The target was a pyridoxamine 5'-phosphate oxidase family protein from Natronomonas.

Target sequence: MHPKIRMSDEEREAFLERNKTLRVATNSSDGYPHNVPVGYHYRDGRVYFPSDERSKKTANIRHDDKVCCIVDEGTAGDDYETLSGVMIQGRATIYDEGEHETMTHDALMDEIFEGEVKDQERYERVDRVVIEVEPENVVAWDFSKVN

Starting antibody Fv, with heavy (HC) and light (LC) chains each numbered sequentially: VH: DVQLQESGPSLVKPSQTLSLTCSVTGDSITRNAWSWIRKFPGNRLEYMGYVLSSGSTHYNPSLKSRISITRDTSKNQYYLDLNSVTTEDTATYYCANRVLVYWGQGTLVTVSA VL: DIVLTQSPATLSVTPGNSVSLSCRASQSVRKSLHWYQQKSHESPRLLIKAAKYLQSGIPSRFSGSGSGTDFTLSINSVETEDFGMYFCQQSRRRLLTFGGGTKLEIK

Structure prediction before any mutation:
């Protein structure tokens, strides 16, 4: 990555904290990558996202805990100087909805939806987990840094 | 090692605003969600409300819009304002994180003429 | 909206005996039920999170069980430092609520 477009640590942390959607790639047993958008919260250098216990991404993580996450801003049809993103490769841990000491599923949903979650009773009938990603390799870029 | 400490007046007159401060050390106020809880005489605990890391707030409906929770990120503090208090607001007030793992020591506030 | 009912209100026990404290929810809270101890002039102390997860530093004589609407905190071989108030608390809804408490006292 060109040094001019590299985010500083402070810029990377701010970028991850202000965004709410991430794409998580997980390893399927059939050899295809599985890649889906999730709501997420970033805290203490870790990524957290909720999941249905029975979802494909949860099953994939049980099989192979290596994941790749990306958060990005900008649109390819716009000026490329508006493009920025952070890629995180790391290991995922699955917690029951109340198992994690400080990031319960309820607390995570509050952070992602910023207060009001309407019709909460309806979606709360499914089995839910919290997925924590510990980063191992992080790449962060911001094309606005070019002249 | 997150630590929380309440401060403010111990005596407030009816109809006034009860204002409390929670000072947080060991964490940035903007990186977590923070709450206020009170314990009435007779050991009843009431969750009053909280502020998310984003600054968004949620309040107990029983407080009928009398409550406000705000932050000052430069001081790493968050605040409780409870308007139009009555003697029934006499309680020990606690600050705590949203999931109630870390608590302050509590401060008794008496509402009396 | 979720009402937690703790029973009994007071439980007298001789040190060395075992006890169970009950918490019943007015509607399902799944696993989102937590137990606190509060001694006189102290802040509440989290004992059990999510029905069954014993917190760091809490003695192993404490355990929790249940899901849905019925929950139990068990203390095996009560010690003198265990006397005090015990509260359950739910986090299934954004508005957190507490039970009315059980006072554990020496018989």
């Amino acid at each position: 990555m060109h040094p001019k477009i590299r985010m500083s640590d402070e810029e990377r942390e701010a970028f991850l904290e202000r965004n709410k959607t991430l794409r998580v790639a997980t390893n399927s047993s059939d050899g295809y990558p599985h890649n889906v958008p999730v709501g997420y919260h970033y805290r203490d250098g870790r990524v957290y996202f909720p999941s249905d216990e029975r979802s494909k991404k949860t099953a994939n993580i049980r099989h192979d805990d290596k994941v790749c996450c990306i958060v990005d801003e900008g649109t390819a049809g716009d000026d490329y100087e508006t493009l920025s993103g952070v890629m995180i490769q790391g290991r995922a841990t699955i917690y029951d909805e109340g198992e994690h000491e400080t990031m319960t599923h309820d607390a995570l949903m509050d952070e992602i939806f910023e207060g009001e979650v309407k019709d909460q009773e309806r979606y709360e009938r499914v089995d839910r987990v919290v997925i924590e990603v510990e980063p191992e390799n992080v790449v962060a870029w911001d094309f606005s840094k070019v002249n | 090692d997150v630590q929380l400490q309440e401060s403010g007046p111990s005596l407030v007159k009816p109809s006034q605003t009860l204002s409390l401060t929670c000072s947080v050390t060991g964490d940035s106020i903007t990186r977590n969600a923070w709450s206020w809880i009170r314990k009435f005489p007779g050991n009843r605990l009431e969750y009053m409300g909280y502020v998310l890391s984003s600054g968004s707030t949620h309040y107990n409906p029983s407080l009928k819009s009398r409550i406000s929770i705000t932050r000052d990120t430069s001081k790493n503090q968050y605040y409780l304002d409870l308007n139009s208090v009555t003697t029934e607001d006499t309680a020990t007030y606690y600050c705590a994180n949203r999931v109630l793992v870390y608590w302050g020591q509590g401060t008794l506030v008496t509402v009396s003429a | 909206d979720i009402v937690l009912t703790q029973s009994p209100a007071t439980l007298s026990v001789t040190p060395g005996n075992s006890v169970s404290l009950s918490c019943r929810a007015s509607q399902s809270v799944r696993k989102s039920l937590h137990w606190y101890q509060q001694k006189s002039h102290e802040s509440p102390r989290l004992l059990i999170k999510a029905a069954k997860y014993l917190q760091s530093g809490i003695p192993s004589r404490f355990s929790g069980s249940g899901s849905g609407t019925d929950f139990t905190l068990s203390i095996n071989s009560v010690e003198t430092e265990d006397f005090g108030m015990y509260f359950c608390q739910q986090s299934r809804r954004r508005l957190l609520t507490f039970g009315g408490g059980t006072k554990l006292e020496i018989k």

All structures and binding effects described here were computed, and none was tested experimentally.

## Step 1: HC 52 and 58

In CDR-H2, HC Leu52 to Arg was paired with HC His58 to Phe. The leucine had rested against target Asp110, Glu111 and Glu114, and the histidine against Gly115. Predicted affinity was much lower, and the starting design remained the baseline. No reliable bound structure emerged, leaving the cause unclear.

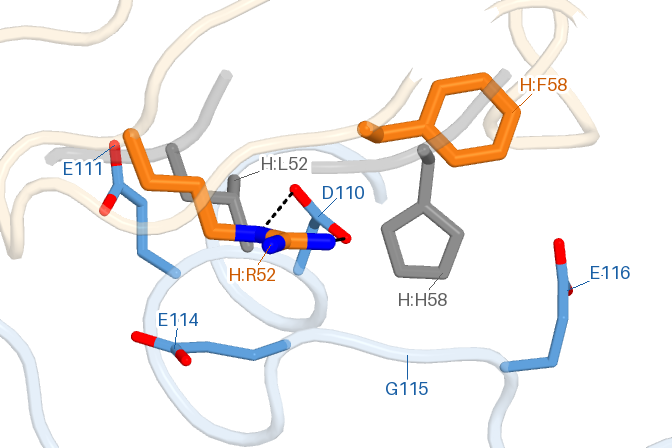
HC Leu52 to Arg and HC His58 to Phe near target Asp110, Glu111, Glu114 and Gly115, with old side chains gray, new ones orange and target residues blue. These views use one predicted model apiece and draw its polar contacts as dashes; the description keeps to bonds found in a majority of the models.

## Step 2: HC 33 and 54

The edits were HC Ala33 to Arg (CDR-H1) and HC Ser54 to Phe (CDR-H2). Both original residues grazed target Glu111, and the serine also Glu114. The pair was predicted to be severely damaging and was dropped. Added bulk may have crowded the interface, but the complex could not be modeled with confidence.

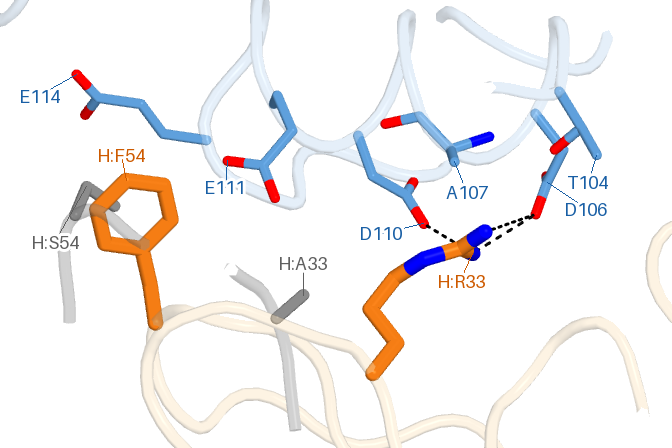
HC Ala33 to Arg and HC Ser54 to Phe near target Ala107, Glu111 and Glu114.

## Step 3: LC 32 and 49

LC Ser32 to Gly (CDR-L1) accompanied LC Lys49 to Arg (framework). The serine had hydrogen-bonded to target Asp106, and the lysine to the backbone of His100 and Glu101. The edits were predicted to be tolerated, and the baseline stood. Glycine made no lasting contact, while arginine lay against target Gly98, Glu99 and Glu101, perhaps offsetting the lost bonds.

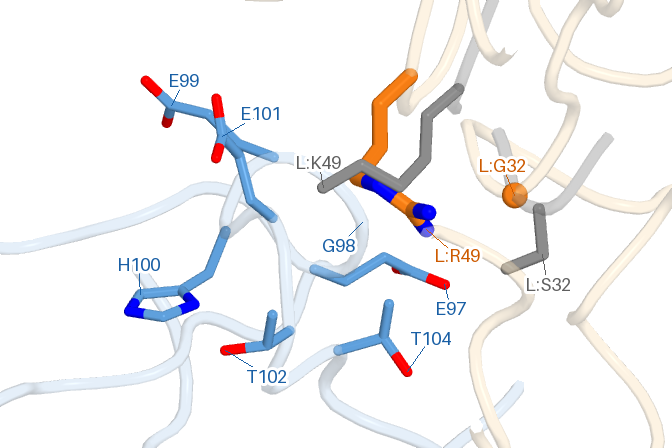
LC Lys49 to Arg and LC Ser32 to Gly, with target Glu97 through Thr102.

## Step 4: LC 53 and 94

This step combined LC Tyr53 to His (CDR-L2) with LC Arg94 to His (CDR-L3). The tyrosine had contacted target Asp96 and Glu99, while the arginine formed a salt bridge with Asp110 and bonded to the Gly115 backbone. Predicted affinity was higher, making this the baseline.

LC His53 bonded to the target Glu97 backbone and met Gly98, whereas LC His94 only brushed Gln120. HC Arg98 gained a salt bridge to target Asp106 and contact with Ala107. Removing one of two arginines at Asp110 may have let the other settle better.

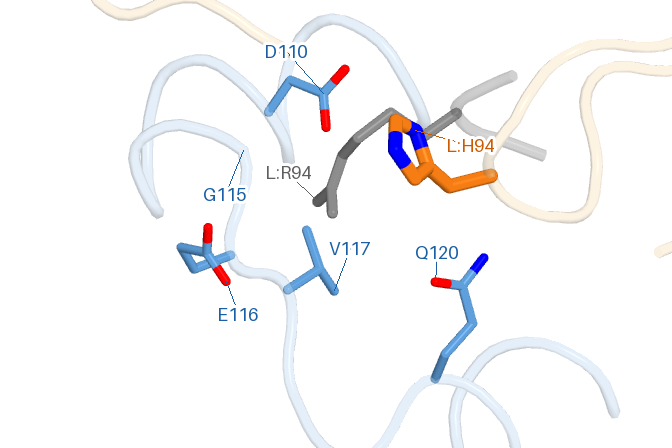
LC Arg94 to His near target Asp110, Gly115 and Gln120.

## Step 5: HC 32 and 54

HC Asn32 to Asp (CDR-H1) and HC Ser54 to Arg replaced residues hydrogen-bonded to target Arg43 and Glu114, respectively. Predicted affinity was essentially unchanged, so neither was kept. Both bonds became salt bridges, and the arginine reached the backbone of target Glu17 and Asn19. Its closeness to the positive target Lys20, or contacts lost by HC His58 and HC Val99, may have canceled any gain.

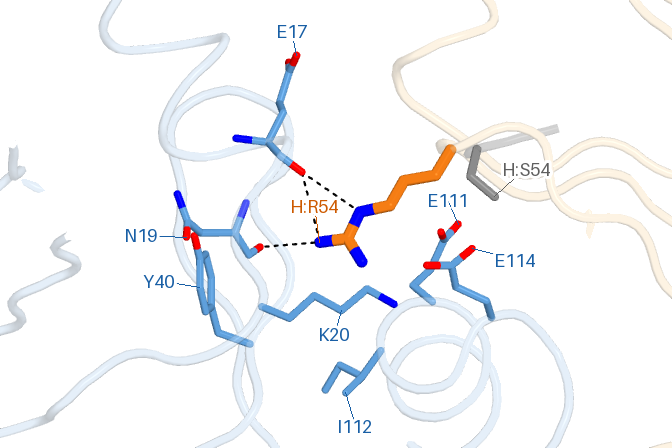
HC Ser54 to Arg near target Glu17, Asn19, Lys20 and Glu114.

## Step 6: HC 53, 54 and 101

HC Ser53 to Thr, HC Ser54 to Arg and HC Val101 to Ile (CDR-H3) were made together. The serines had bonded to target Glu111 and Glu114, respectively, and the valine had grazed Glu101. The combination was predicted to be advantageous and became the baseline.

Threonine retained the Glu111 bonds and added packing against target His41. Arginine bonded to the backbone of target Glu17, Asn19 and Glu111, while isoleucine remained peripheral. The broader CDR-H2 footprint plausibly helped, although no edit was isolated.

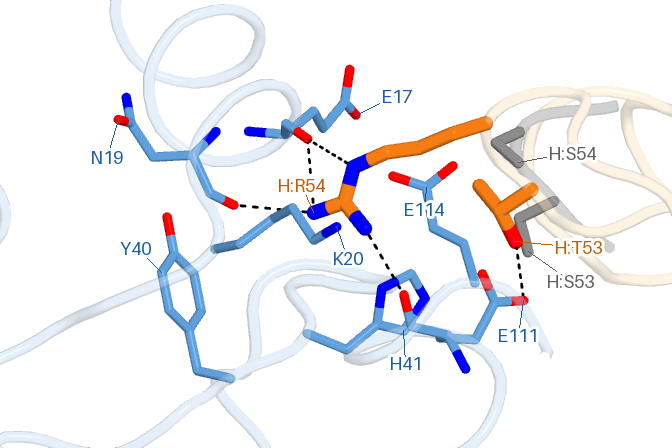
HC Ser54 to Arg and HC Ser53 to Thr near target Glu17, Asn19, His41 and Glu111.

## Step 7: HC 56 and 58

The CDR-H2 edits HC Ser56 to Gly and HC His58 to Tyr altered residues bonded to target Glu114 and the Gly115 backbone, respectively. They were predicted to be harmless but were not adopted. Neither replacement held a persistent contact, suggesting that these bonds contributed little.

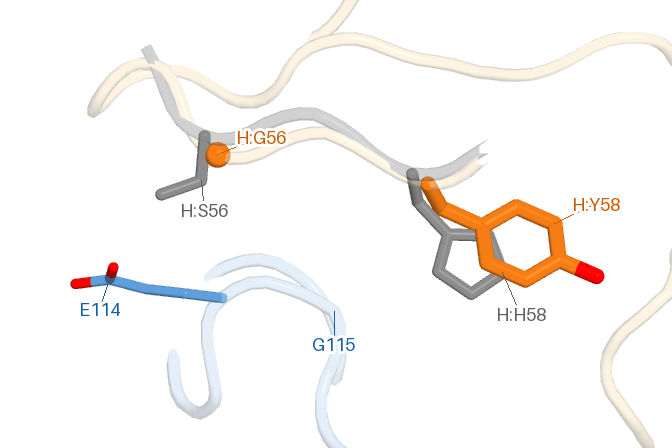
HC Ser56 to Gly and HC His58 to Tyr beside target Glu114 and Gly115.

## Step 8: HC 54, LC 50 and 93

HC Arg54 to Ser was combined with LC Ala50 to Met (CDR-L2) and LC Arg93 to Ser (CDR-L3). HC Arg54 had bonded to the backbone of target Glu17, Asn19 and Glu111, the alanine had touched Glu97, and LC Arg93 had paired with Glu124. Predicted affinity was far lower, and the baseline was retained.

HC Ser54 bonded only to target Glu114, LC Ser93 lost contact, and methionine lay against target Glu97 and Gly98. Losing two arginines from an acidic surface was a likely cause, though methionine could have contributed.

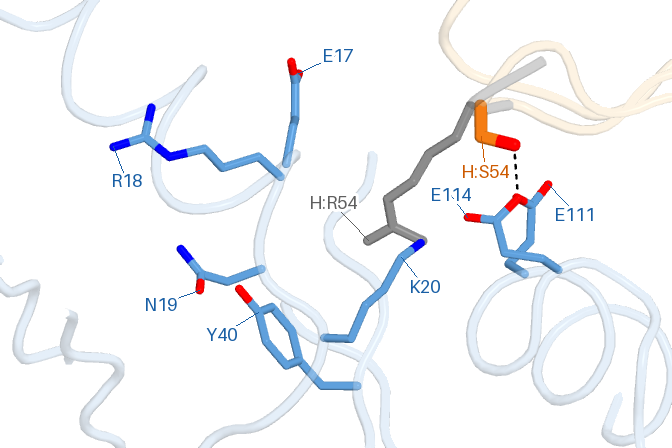
HC Arg54 to Ser near target Glu17, Asn19, Glu111 and Glu114.

## Step 9: HC 52 and 98

HC Leu52 to Arg was paired with HC Arg98 to Lys (CDR-H3). The leucine had covered target Asp110, Glu111 and Glu114, and the arginine had bridged Asp106 and Asp110 while touching Ala107. The edits were predicted to be very harmful and were discarded. Both replacements formed salt bridges with target Asp110, but their positions lost Glu111, Asp106 and Ala107. Charge pairing apparently could not replace coverage of this helix.

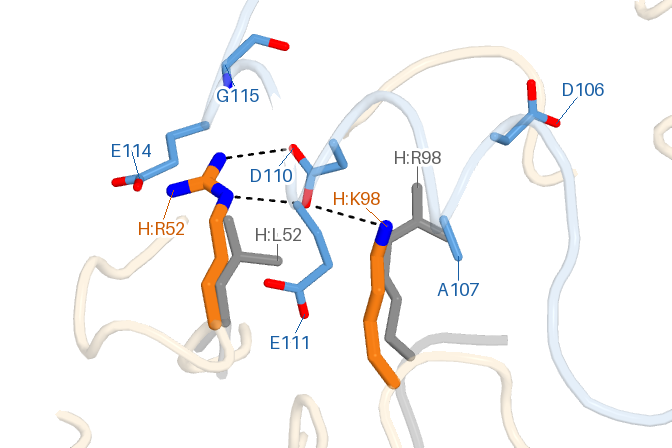
HC Leu52 to Arg and HC Arg98 to Lys near target Asp106, Ala107, Asp110 and Glu111.

## Step 10: HC 52 and LC 93

HC Leu52 to Phe and LC Arg93 to Tyr changed the residues lying on target Asp110, Glu111 and Glu114 and salt-bridged to Glu124, respectively. Predicted affinity was again much lower, leaving the baseline in place.

Phenylalanine traded target Glu111 for Gly115, and HC Thr53 lost its backbone bond to Glu111. Tyrosine offered target Glu124 only packing and a hydrogen bond. Either a displaced CDR-H2 or the missing charge could explain the loss.

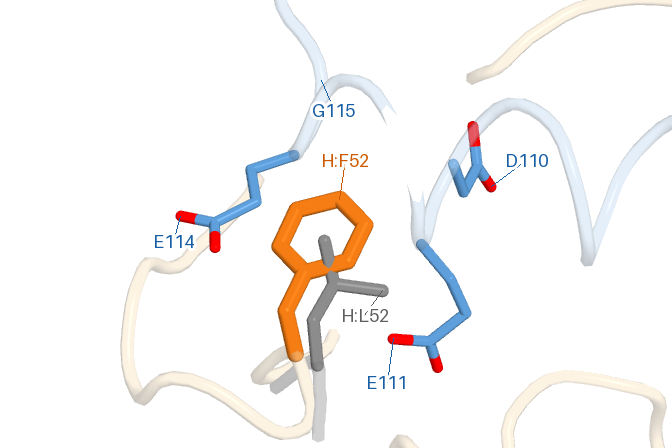
HC Leu52 to Phe near target Asp110, Glu111, Glu114 and Gly115.

## Step 11: HC 29 and 98

HC Ile29 to Val (CDR-H1) accompanied HC Arg98 to Trp. The isoleucine had no regular target contact, while the arginine touched target Ala107 and paired with Asp106 and Asp110. The edits were predicted to be helpful and were carried forward as the baseline.

Tryptophan lay across all three target residues and hydrogen-bonded to Asp110, while valine made no steady contact. Although not tested alone, the broad ring suggested that covering the helix mattered more here than charge.

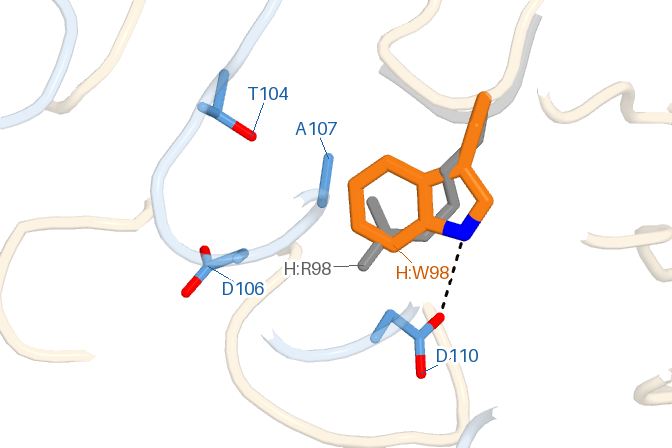
HC Arg98 to Trp near target Asp106, Ala107 and Asp110.

## Step 12: HC 31 and LC 49

The edits were HC Arg31 to His (CDR-H1) and LC Lys49 to Ser. The arginine's backbone had bonded to target Arg43, and the lysine had contacted Gly98, His100 and Glu101. Predicted affinity held level, and the baseline was unchanged. Histidine preserved the backbone bond, while serine only skimmed target Gly98, suggesting that neither long side chain was essential.

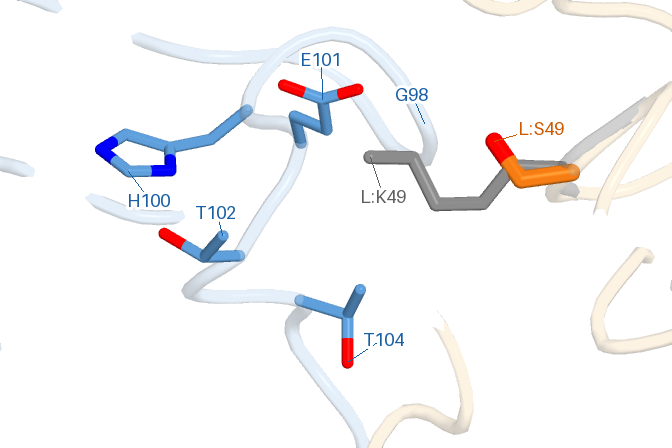
LC Lys49 to Ser near target Gly98, His100 and Glu101.

## Step 13: HC 32 and LC 91

HC Asn32 to Pro and LC Ser91 to Asp (CDR-L3) replaced hydrogen-bond partners of target Arg43 and Asp106, respectively. The pair was predicted to be highly damaging and was rejected. Both bonds disappeared, as did the one between HC Trp98 and target Asp110. Repulsion between the new aspartate and target Asp106 was plausible, as was distortion of CDR-H1 by proline.

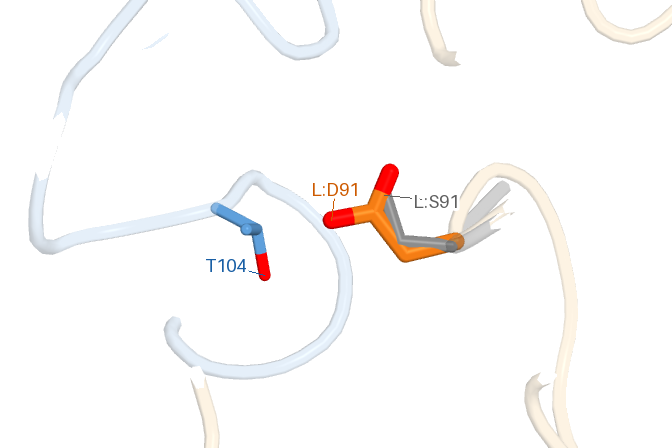
LC Ser91 to Asp near target Thr104, with the old binder overlaid on the new pose.

## Step 14: HC 102 and LC 53

HC Tyr102 to Ile (CDR-H3) was combined with LC His53 to Tyr. The tyrosine had grazed target Thr102, and the histidine had contacted Glu97 and Gly98. The edits were predicted to be neutral and were not kept. Isoleucine lost contact, while LC Tyr53 regained its bond to target Asp96. This reversion hinted that LC Arg94 to His had mattered more in step 4.

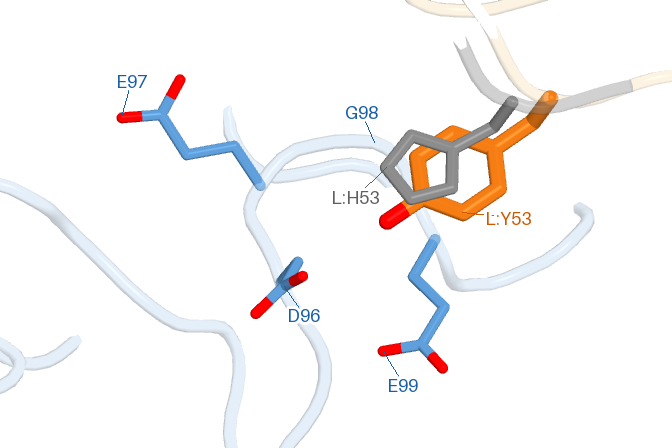
LC His53 to Tyr beside target Asp96 through Glu99.

## Final design and target preferences

The best design came from step 11 and carried the edits of steps 4, 6 and 11. Its interface was modeled with confidence, and its predicted affinity was far higher than at the start.

Final sequence: VH: DVQLQESGPSLVKPSQTLSLTCSVTGDSVTRNAWSWIRKFPGNRLEYMGYVLTRGSTHYNPSLKSRISITRDTSKNQYYLDLNSVTTEDTATYYCANWVLIYWGQGTLVTVSA VL: DIVLTQSPATLSVTPGNSVSLSCRASQSVRKSLHWYQQKSHESPRLLIKAAKHLQSGIPSRFSGSGSGTDFTLSINSVETEDFGMYFCQQSRRHLLTFGGGTKLEIK

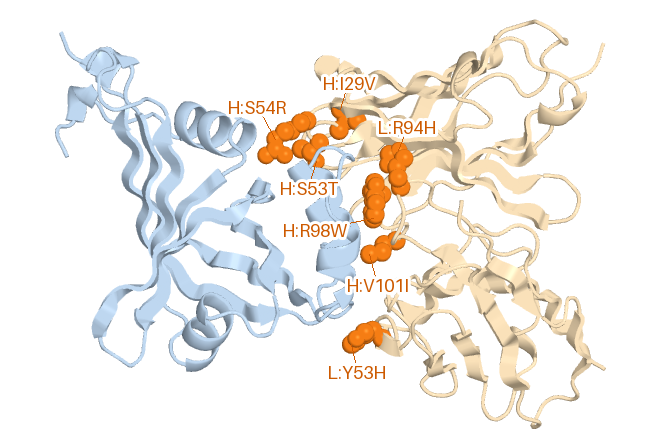
The final complex, with the target pale blue, the binder pale orange and side chains differing from the start as orange spheres.

The predictions favored close coverage of the acidic target helix bearing Asp106, Ala107, Asp110 and Glu111. This came from a broad aromatic at HC Trp98, a medium aliphatic at HC Leu52, and hydrogen-bond donors at HC Tyr50, HC Thr53 and LC Ser91. On the flanks, they favored long, positive side chains, with HC Arg54 reaching the target backbone at Glu17 and Asn19 and LC Arg93 pairing with target Glu124. HC 31, 56 and 102 and LC 32, 49 and 53 accepted substitutions.

Positive charge was not favored everywhere, since designs were predicted to improve when HC 98 and LC 94 lost their arginines. Although edits were never tested singly, the predictions argued against larger residues at HC 52, lysine at HC 98, loss of charge at LC 93, added bulk at HC 33, proline at HC 32, and an acid facing target Asp106.